A minibinder against a bacterial DUF433 domain-containing protein

The starting design is an 88-residue minibinder that rests its third and fifth helices, and the loops leading into them, against a bacterial DUF433 domain-containing protein. All structures and stability verdicts here come from calculation, with no experiment behind them.

Target: MEQTRTNQADADSNVATKYAYITRQSGVRGGNPIVVGTRIGVHDVIGLLQNGETVDTIVIQSFPGLTRAQVYECLAYYEDNRGEIDLLVARQMSSGETS

Starting binder: MKLEDLAKISDEEAEKVLRELFRRAVEAIKNDEEEEITGIVVEHVRELGKRSKKLARTALKILDEEFEGLEHYFMATMIRSILKKLLQ

Folding the sequences together gives this model.
């Protein structure tokens, strides 16, 4: 029976095993999922897509350092982790609050 | 400033609000603190930019000025995306 591991190292290892381009890095974007080698969060890419950008405009204009494969993997990560990414998008895109 | 108040300020005051917020946004990016201010910046850009195409174009100019060297950071790309849609 597999034991439960919840620390950051386990989360980073699991992401790297399943996704070629998505990782977490201590000290980068609060440890949230990013595209490897960048500080671009998965939630940044998802937020732009939800605002009406396309994969093409993201790789040509928004983040020209990304490949289409990296953007598609952000979408794949999102499908597997909707709750996590929806929360991150909401926190980033909403005004902070009245207080 | 509340979003309701943004509809009532002059264009000159709107321009000042945008420039100040963009300067605060750039500082937040440098300190890895951008998540707290992104929502406020985006909402101000949407509200002020939809008032007129002239103001939306002015916001793009201020974006280019204040975000020089940061044009491919998320906040800059999102602001540009919003403004370009308002100008279509």
């Amino acid at each position: 029976m597999e034991q439960t591991r919840t620390n950051q190292a386990d989360a980073d290892s699991n992401v790297a095993t399943k996704y070629a381009y998505i990782t977490r890095q201590s000290g980068v974007r609060g440890g949230n999922p990013i595209v490897v080698g960048t500080r671009i969060g998965v939630h940044d890419v998802i937020g732009l897509l939800q605002n009406g950008e396309t994969v093409d405009t993201i790789v040509i204009q928004s983040f020209p350092g990304l490949t289409r494969a990296q953007v598609y993997e952000c979408l794949a990560y999102y499908e597997d982790n909707r709750g996590e990414i929806d929360l991150l998008v909401a926190r980033q895109m909403s005004s902070g609050e009245t207080s | 400033m509340k979003l309701e108040d943004l509809a009532k300020i002059s264009d000159e005051e709107a321009e000042k609000v945008l420039r100040e917020l963009f300067r605060r946004a750039v500082e937040a990016i440098k300190n890895d603190e951008e998540e707290e201010i992104t929502g406020i910046v985006v909402e101000h850009v949407r509200e002020l930019g939809k008032r007129s195409k002239k103001l939306a174009r002015t916001a793009l100019k201020i974006l280019d000025e204040e975000f020089e060297g940061l044009e491919h950071y998320f906040m800059a790309t999102m602001i540009r995306s919003i403004l370009k849609k308002l100008l279509q």

Binder helix 3 follows the target's Gln92 to Ser95, while nearby Asp32 and Glu34 form salt bridges with target Arg39. Helix 5 covers a largely nonpolar patch of target Leu48, Phe63 and Met93, then reaches target Asn51 and Glu53. Each step swaps binder residues in the template, the best design so far, and is judged against it.

We begin with Glu43→Gly and Phe74→Gln. Glu43 hydrogen-bonds to target Ser95, and Phe74, at the start of helix 5, lies against target Asp44, Leu48, Phe63, Gln92 and Met93. The pair is predicted to destabilize the complex. Glycine only grazes Ser95, while glutamine trades much of the nonpolar patch for target Arg29 and a hydrogen bond to the Arg39 backbone. Either change could be responsible.

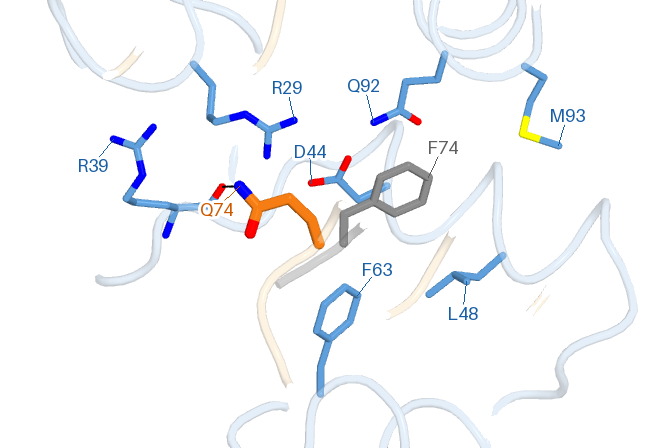
Phe74→Gln near target Arg29, Asp44 and Phe63, with the old side chain gray, the new one orange and target residues blue. These views use one predicted model apiece and draw its polar contacts as dashes; the description keeps to bonds found in a majority of the models.

Next come His72→Ser and Arg80→Gln. His72, in the loop before helix 5, hydrogen-bonds to the backbone of target Gln61 and Ser62 and leans on Pro64; Arg80 has no steady partner. The predicted result is a less stable complex. Gln80 also stays clear of the target, and Ser72 seems too short to keep the histidine's bonds, making it the likelier cause.

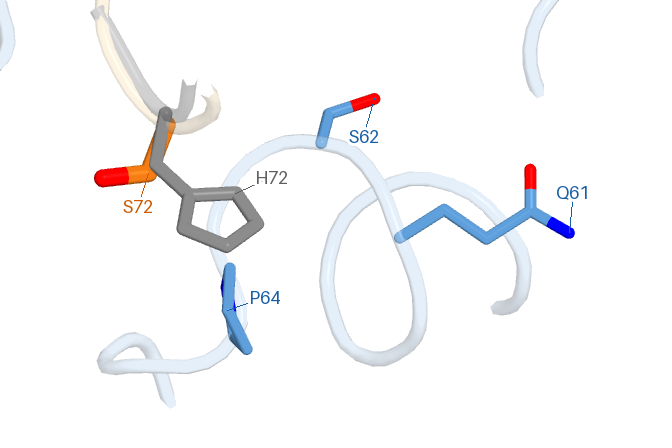
His72→Ser beside target Gln61, Ser62 and Pro64.

Tyr73→Arg and Phe74→His replace the ring resting on target Arg39 and its neighbor on the nonpolar patch. Together they are predicted to destabilize the complex. His74 hydrogen-bonds to target Arg29 but leaves Leu48 and Met93. Arg73 brings positive charge close to target Arg39, a plausible source of repulsion, and binder Glu34 loses its salt bridge there.

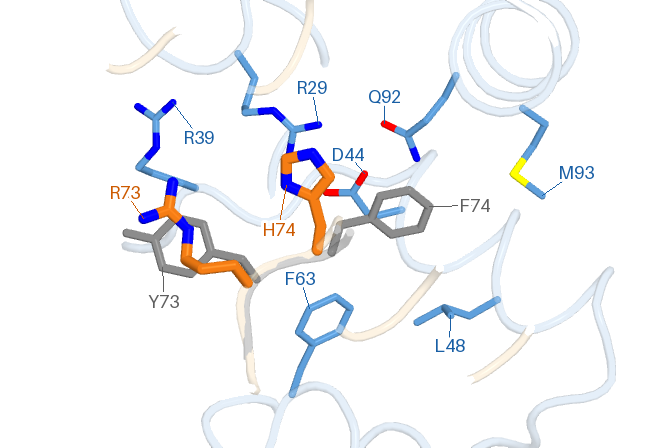
Tyr73→Arg and Phe74→His among target Arg29, Arg39, Asp44 and Phe63.

Met78→Leu, made alone, changes a helix 5 residue that touches target Leu48, Asn51 and Met93. The complex is predicted to lose stability. Leucine keeps only Met93, and binder Phe74 slips off target Leu48 and Met93. Methionine's longer, flexible chain probably spans this surface better than a branched one.

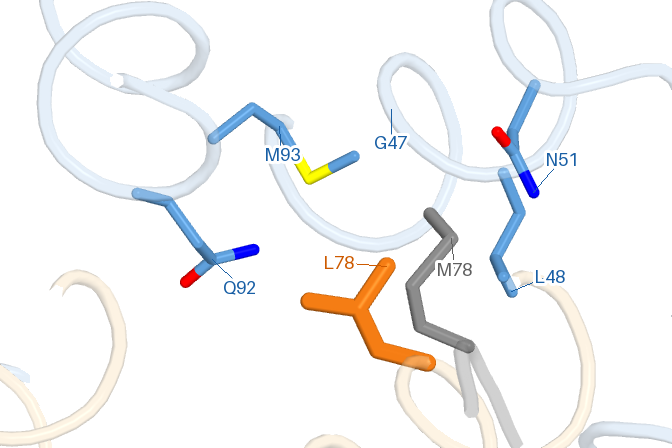
Met78→Leu with target Leu48, Asn51 and Met93.

The following step combines Glu36→Pro and Ser81→Thr. Glu36 makes no lasting contact, whereas Ser81 hydrogen-bonds to target Asn51 and Glu53. These swaps are predicted to destabilize the complex. Threonine holds Glu53 but gives up Asn51, and proline merely brushes target Ser95 and Gly96. The lost bond may matter, as may a proline disturbing helix 3.

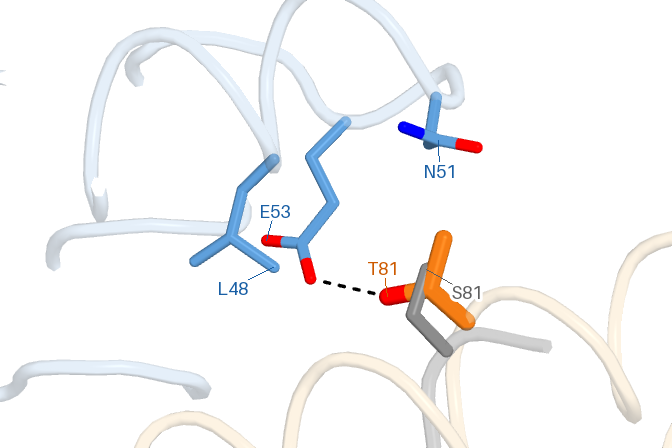
Ser81→Thr near target Leu48, Asn51 and Glu53.

Ser81→Asn and Lys85→Met alter that same serine and a lysine that hydrogen-bonds to the backbone of target Asn51. Destabilization is the predicted outcome. Asn81 bonds only to target Glu53, and Met85, whose side chain cannot donate a hydrogen bond, finds no steady contact. Releasing Asn51 from both positions is a likely cost.

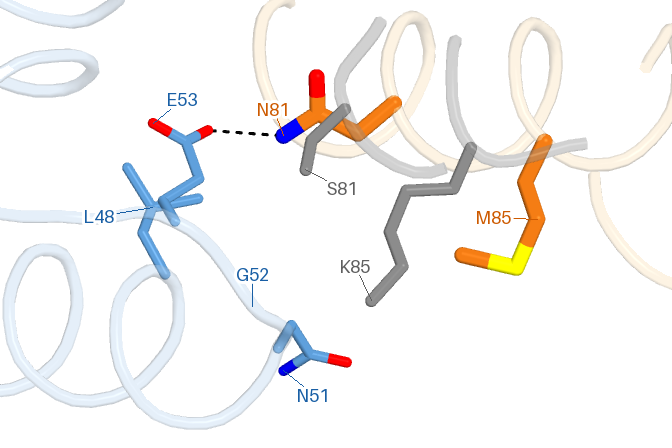
Ser81→Asn and Lys85→Met opposite target Asn51, Gly52 and Glu53.

Now Phe74→His is tried by itself, changing the ring that touches target Leu48, Phe63 and Met93. It is predicted to destabilize the complex. Histidine sits against target Arg29, Asp44 and Phe63, and binder Met78 also loses Leu48. With this swap isolated, the suggestion is that a polar ring suits the site less well than a nonpolar one.

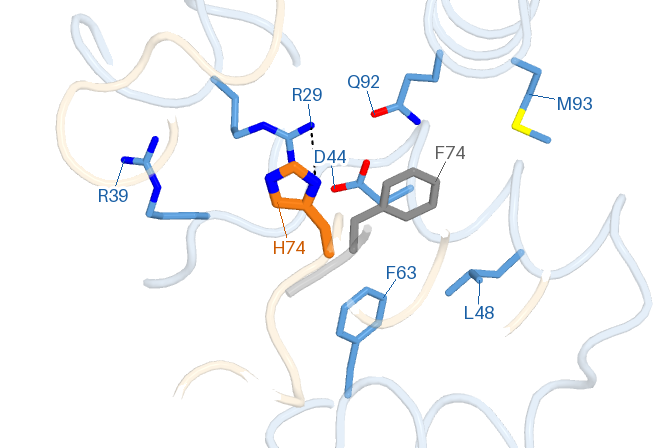
Phe74→His amid target Arg29, Asp44, Leu48 and Phe63.

Ile40→Phe and Phe74→Thr change a helix 3 residue lying against target Ser95, along with the same central ring. The model predicts a less stable complex. Phe40 just skims target Gly96. Thr74 hydrogen-bonds to target Arg29 and Asp44 but leaves Leu48, Phe63 and Met93, so polar bonds may be poor compensation for nonpolar contact.

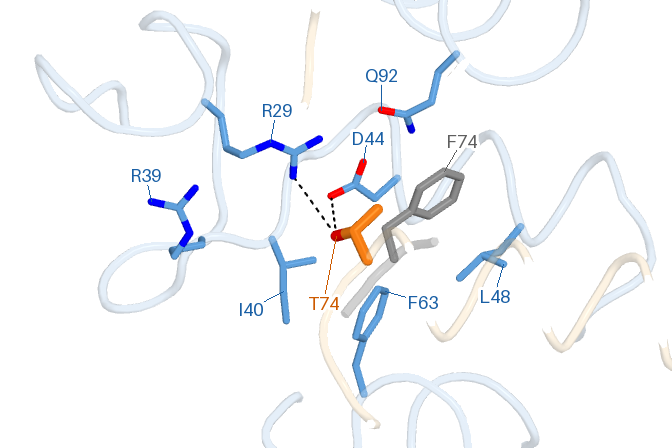
Phe74→Thr with target Arg29, Asp44, Leu48 and Phe63.

In Glu36→Arg and Lys85→Leu, the glutamate has no regular partner and the lysine holds the backbone of target Asn51. This step is predicted to destabilize the complex sharply. Leucine loses that bond, Arg36 makes no steady contact, and binder Glu34 drops its salt bridge to target Arg39. Charge reversal near the acidic cluster may contribute, but the contacts don't explain so large an effect.

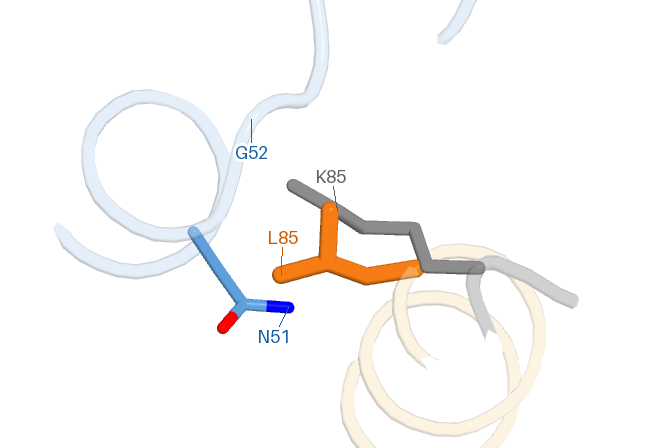
Lys85→Leu next to target Asn51 and Gly52.

Phe74→Arg and Arg80→Tyr replace the ring on the nonpolar patch and an arginine with no steady target contact. A large loss of stability is predicted. The binder no longer has a reliable placement, so new contacts can't be read. A positive charge near target Arg29 and Arg39 is a plausible problem, though the tyrosine can't be excluded.

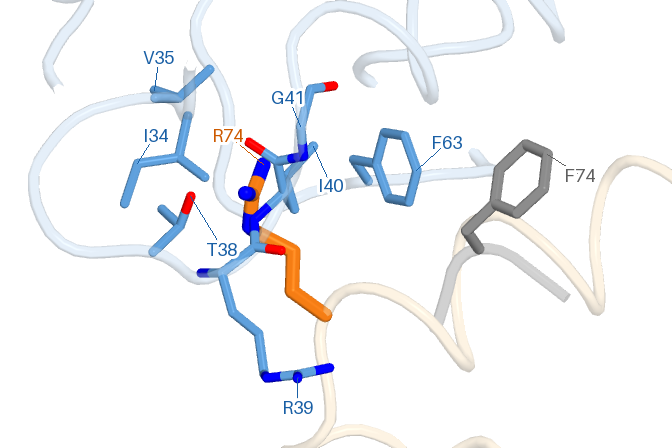
Phe74→Arg, overlaid on the earlier design's pose, near target Arg39, Ile40 and Phe63.

Thr38→Met and His72→Gln involve the threonine touching target Gln92 and the histidine bonded to the target's Gln61 and Ser62 backbone. They are predicted to destabilize the complex severely. Met38 keeps Gln92, while Gln72 retains only target Pro64, and binder Phe74 loses target Leu48, Gln92 and Met93. Added bulk at 38, the missing bonds at 72, or both may unseat the interface.

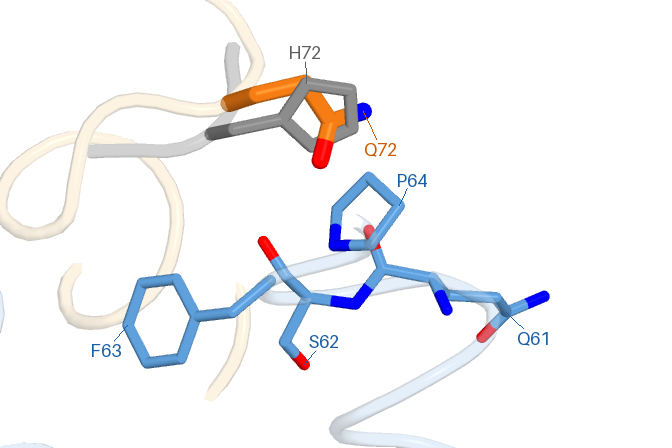
His72→Gln alongside target Gln61, Ser62, Phe63 and Pro64.

Thr77→Val changes a helix 5 residue that rests on target Ser62 and Phe63. The swap is predicted to stabilize the complex, and this design becomes the template. Valine has nearly threonine's shape, with a methyl replacing the hydroxyl, and it contacts target Leu48 and Ser62. The hydroxyl had no hydrogen bond to the target, so a nonpolar group probably fits better.

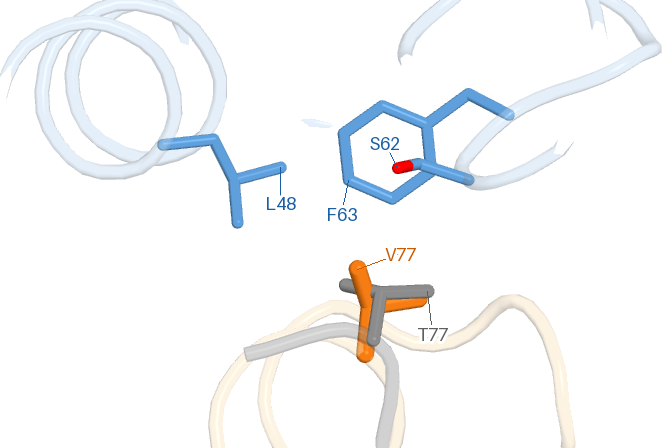
Thr77→Val against target Leu48, Ser62 and Phe63.

On that template come Thr38→Ser and Phe74→Pro. Thr38 touches target Gln92, and Phe74 now touches target Asp44, Leu48, Phe63 and Gln92. The prediction is a more stable complex, and both swaps are carried forward. Ser38 keeps Gln92, Pro74 nestles against target Arg29, Ile40, Asp44 and Phe63, and binder Val77 reaches Phe63. Unlike the other replacements at 74, proline is nonpolar, and it is well suited to starting a helix. That may explain the gain, but neither swap is tested alone.

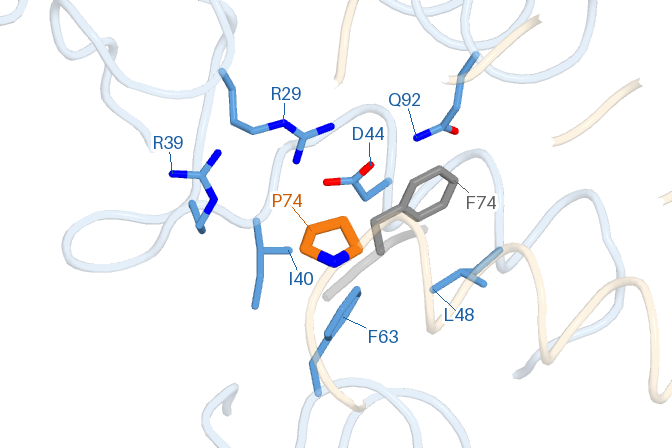
Phe74→Pro among target Arg29, Ile40, Asp44 and Phe63.

Ser38→Lys and Lys85→Gln change the residues meeting target Gln92 and the Asn51 backbone, respectively. They are predicted to destabilize the complex. Gln85 keeps the backbone bond and adds contact with the Asn51 side chain. Lys38 still touches Gln92 but puts positive charge near target Arg29, which makes it the stronger suspect.

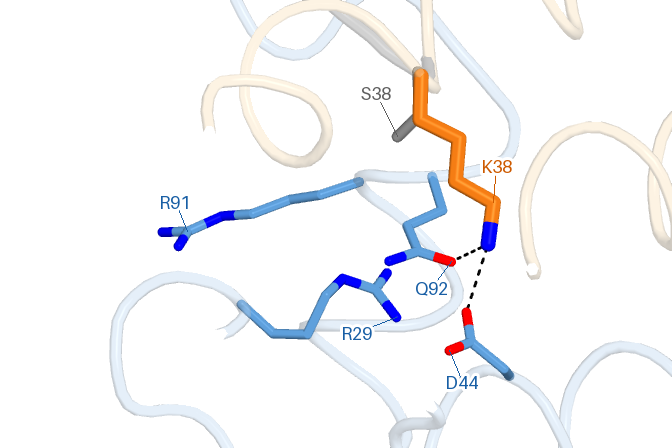
Ser38→Lys near target Arg29, Asp44, Arg91 and Gln92.

Ile40→Leu exchanges the binder residue against target Ser95 for its isomer. Predicted stability is essentially unchanged, and the template keeps isoleucine. Leucine makes the same contact, suggesting that either shape serves here.

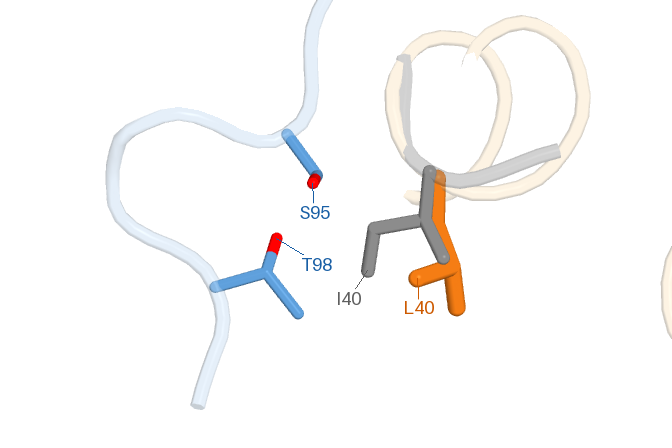
Ile40→Leu beside target Ser95 and Thr98.

Ile40→Val and Val77→Ile shorten the side chain on target Ser95 and lengthen the one on target Leu48, Ser62 and Phe63. This combination is predicted to destabilize the complex. Ile77 keeps the same partners, but Val40 loses its contact, and binder Glu43 loses its hydrogen bonds to target Ser94 and Ser95. Valine may be too short at 40, although crowding at 77 is also possible.

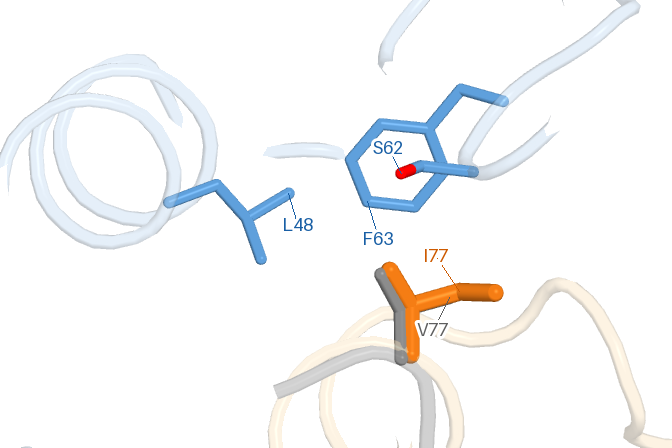
Val77→Ile with target Leu48, Ser62 and Phe63.

The best design overall carries Thr38→Ser, Phe74→Pro and Thr77→Val. Its modelled interface is confident, and its complex is predicted to be far more stable than the starting one.

Final binder: MKLEDLAKISDEEAEKVLRELFRRAVEAIKNDEEEEISGIVVEHVRELGKRSKKLARTALKILDEEFEGLEHYPMAVMIRSILKKLLQ

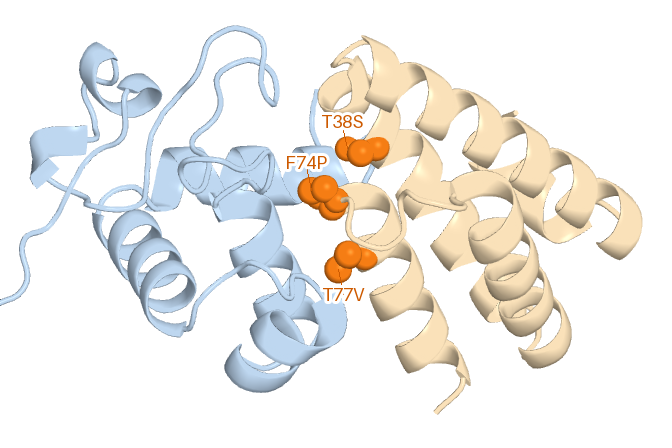
The final complex, with the target pale blue, the binder pale orange and side chains that differ from the start as orange spheres.

For this target, the predictions favor a nonpolar center on helix 5: proline at 74 against target Ile40 and Phe63, valine at 77 against Leu48 and Phe63, and methionine at 78 across Gly47, Leu48 and Met93. Binder Val42 and Ile82 also cover target Met93. Around that center they favor hydrogen bonds, from His72 to the target's Ser62 backbone, from Ser81 and Lys85 to target Asn51, and from Glu43 to target Ser94 and Ser95. Acidic residues at 32, 34 and 35 complement target Arg29 and Arg39, a small side chain appears to suit 38, and isoleucine or leucine serves at 40.

The predictions argue against polar or charged residues at 74, leucine at 78, positive charge at 38 or 73 near the target's arginines, and swaps that give up the hydrogen bonds at 72, 81 or 85. The evidence is firmest for Val77, Met78 and avoiding histidine at 74, because those positions were changed alone; most of the rest is inferred from paired swaps and modelled contacts.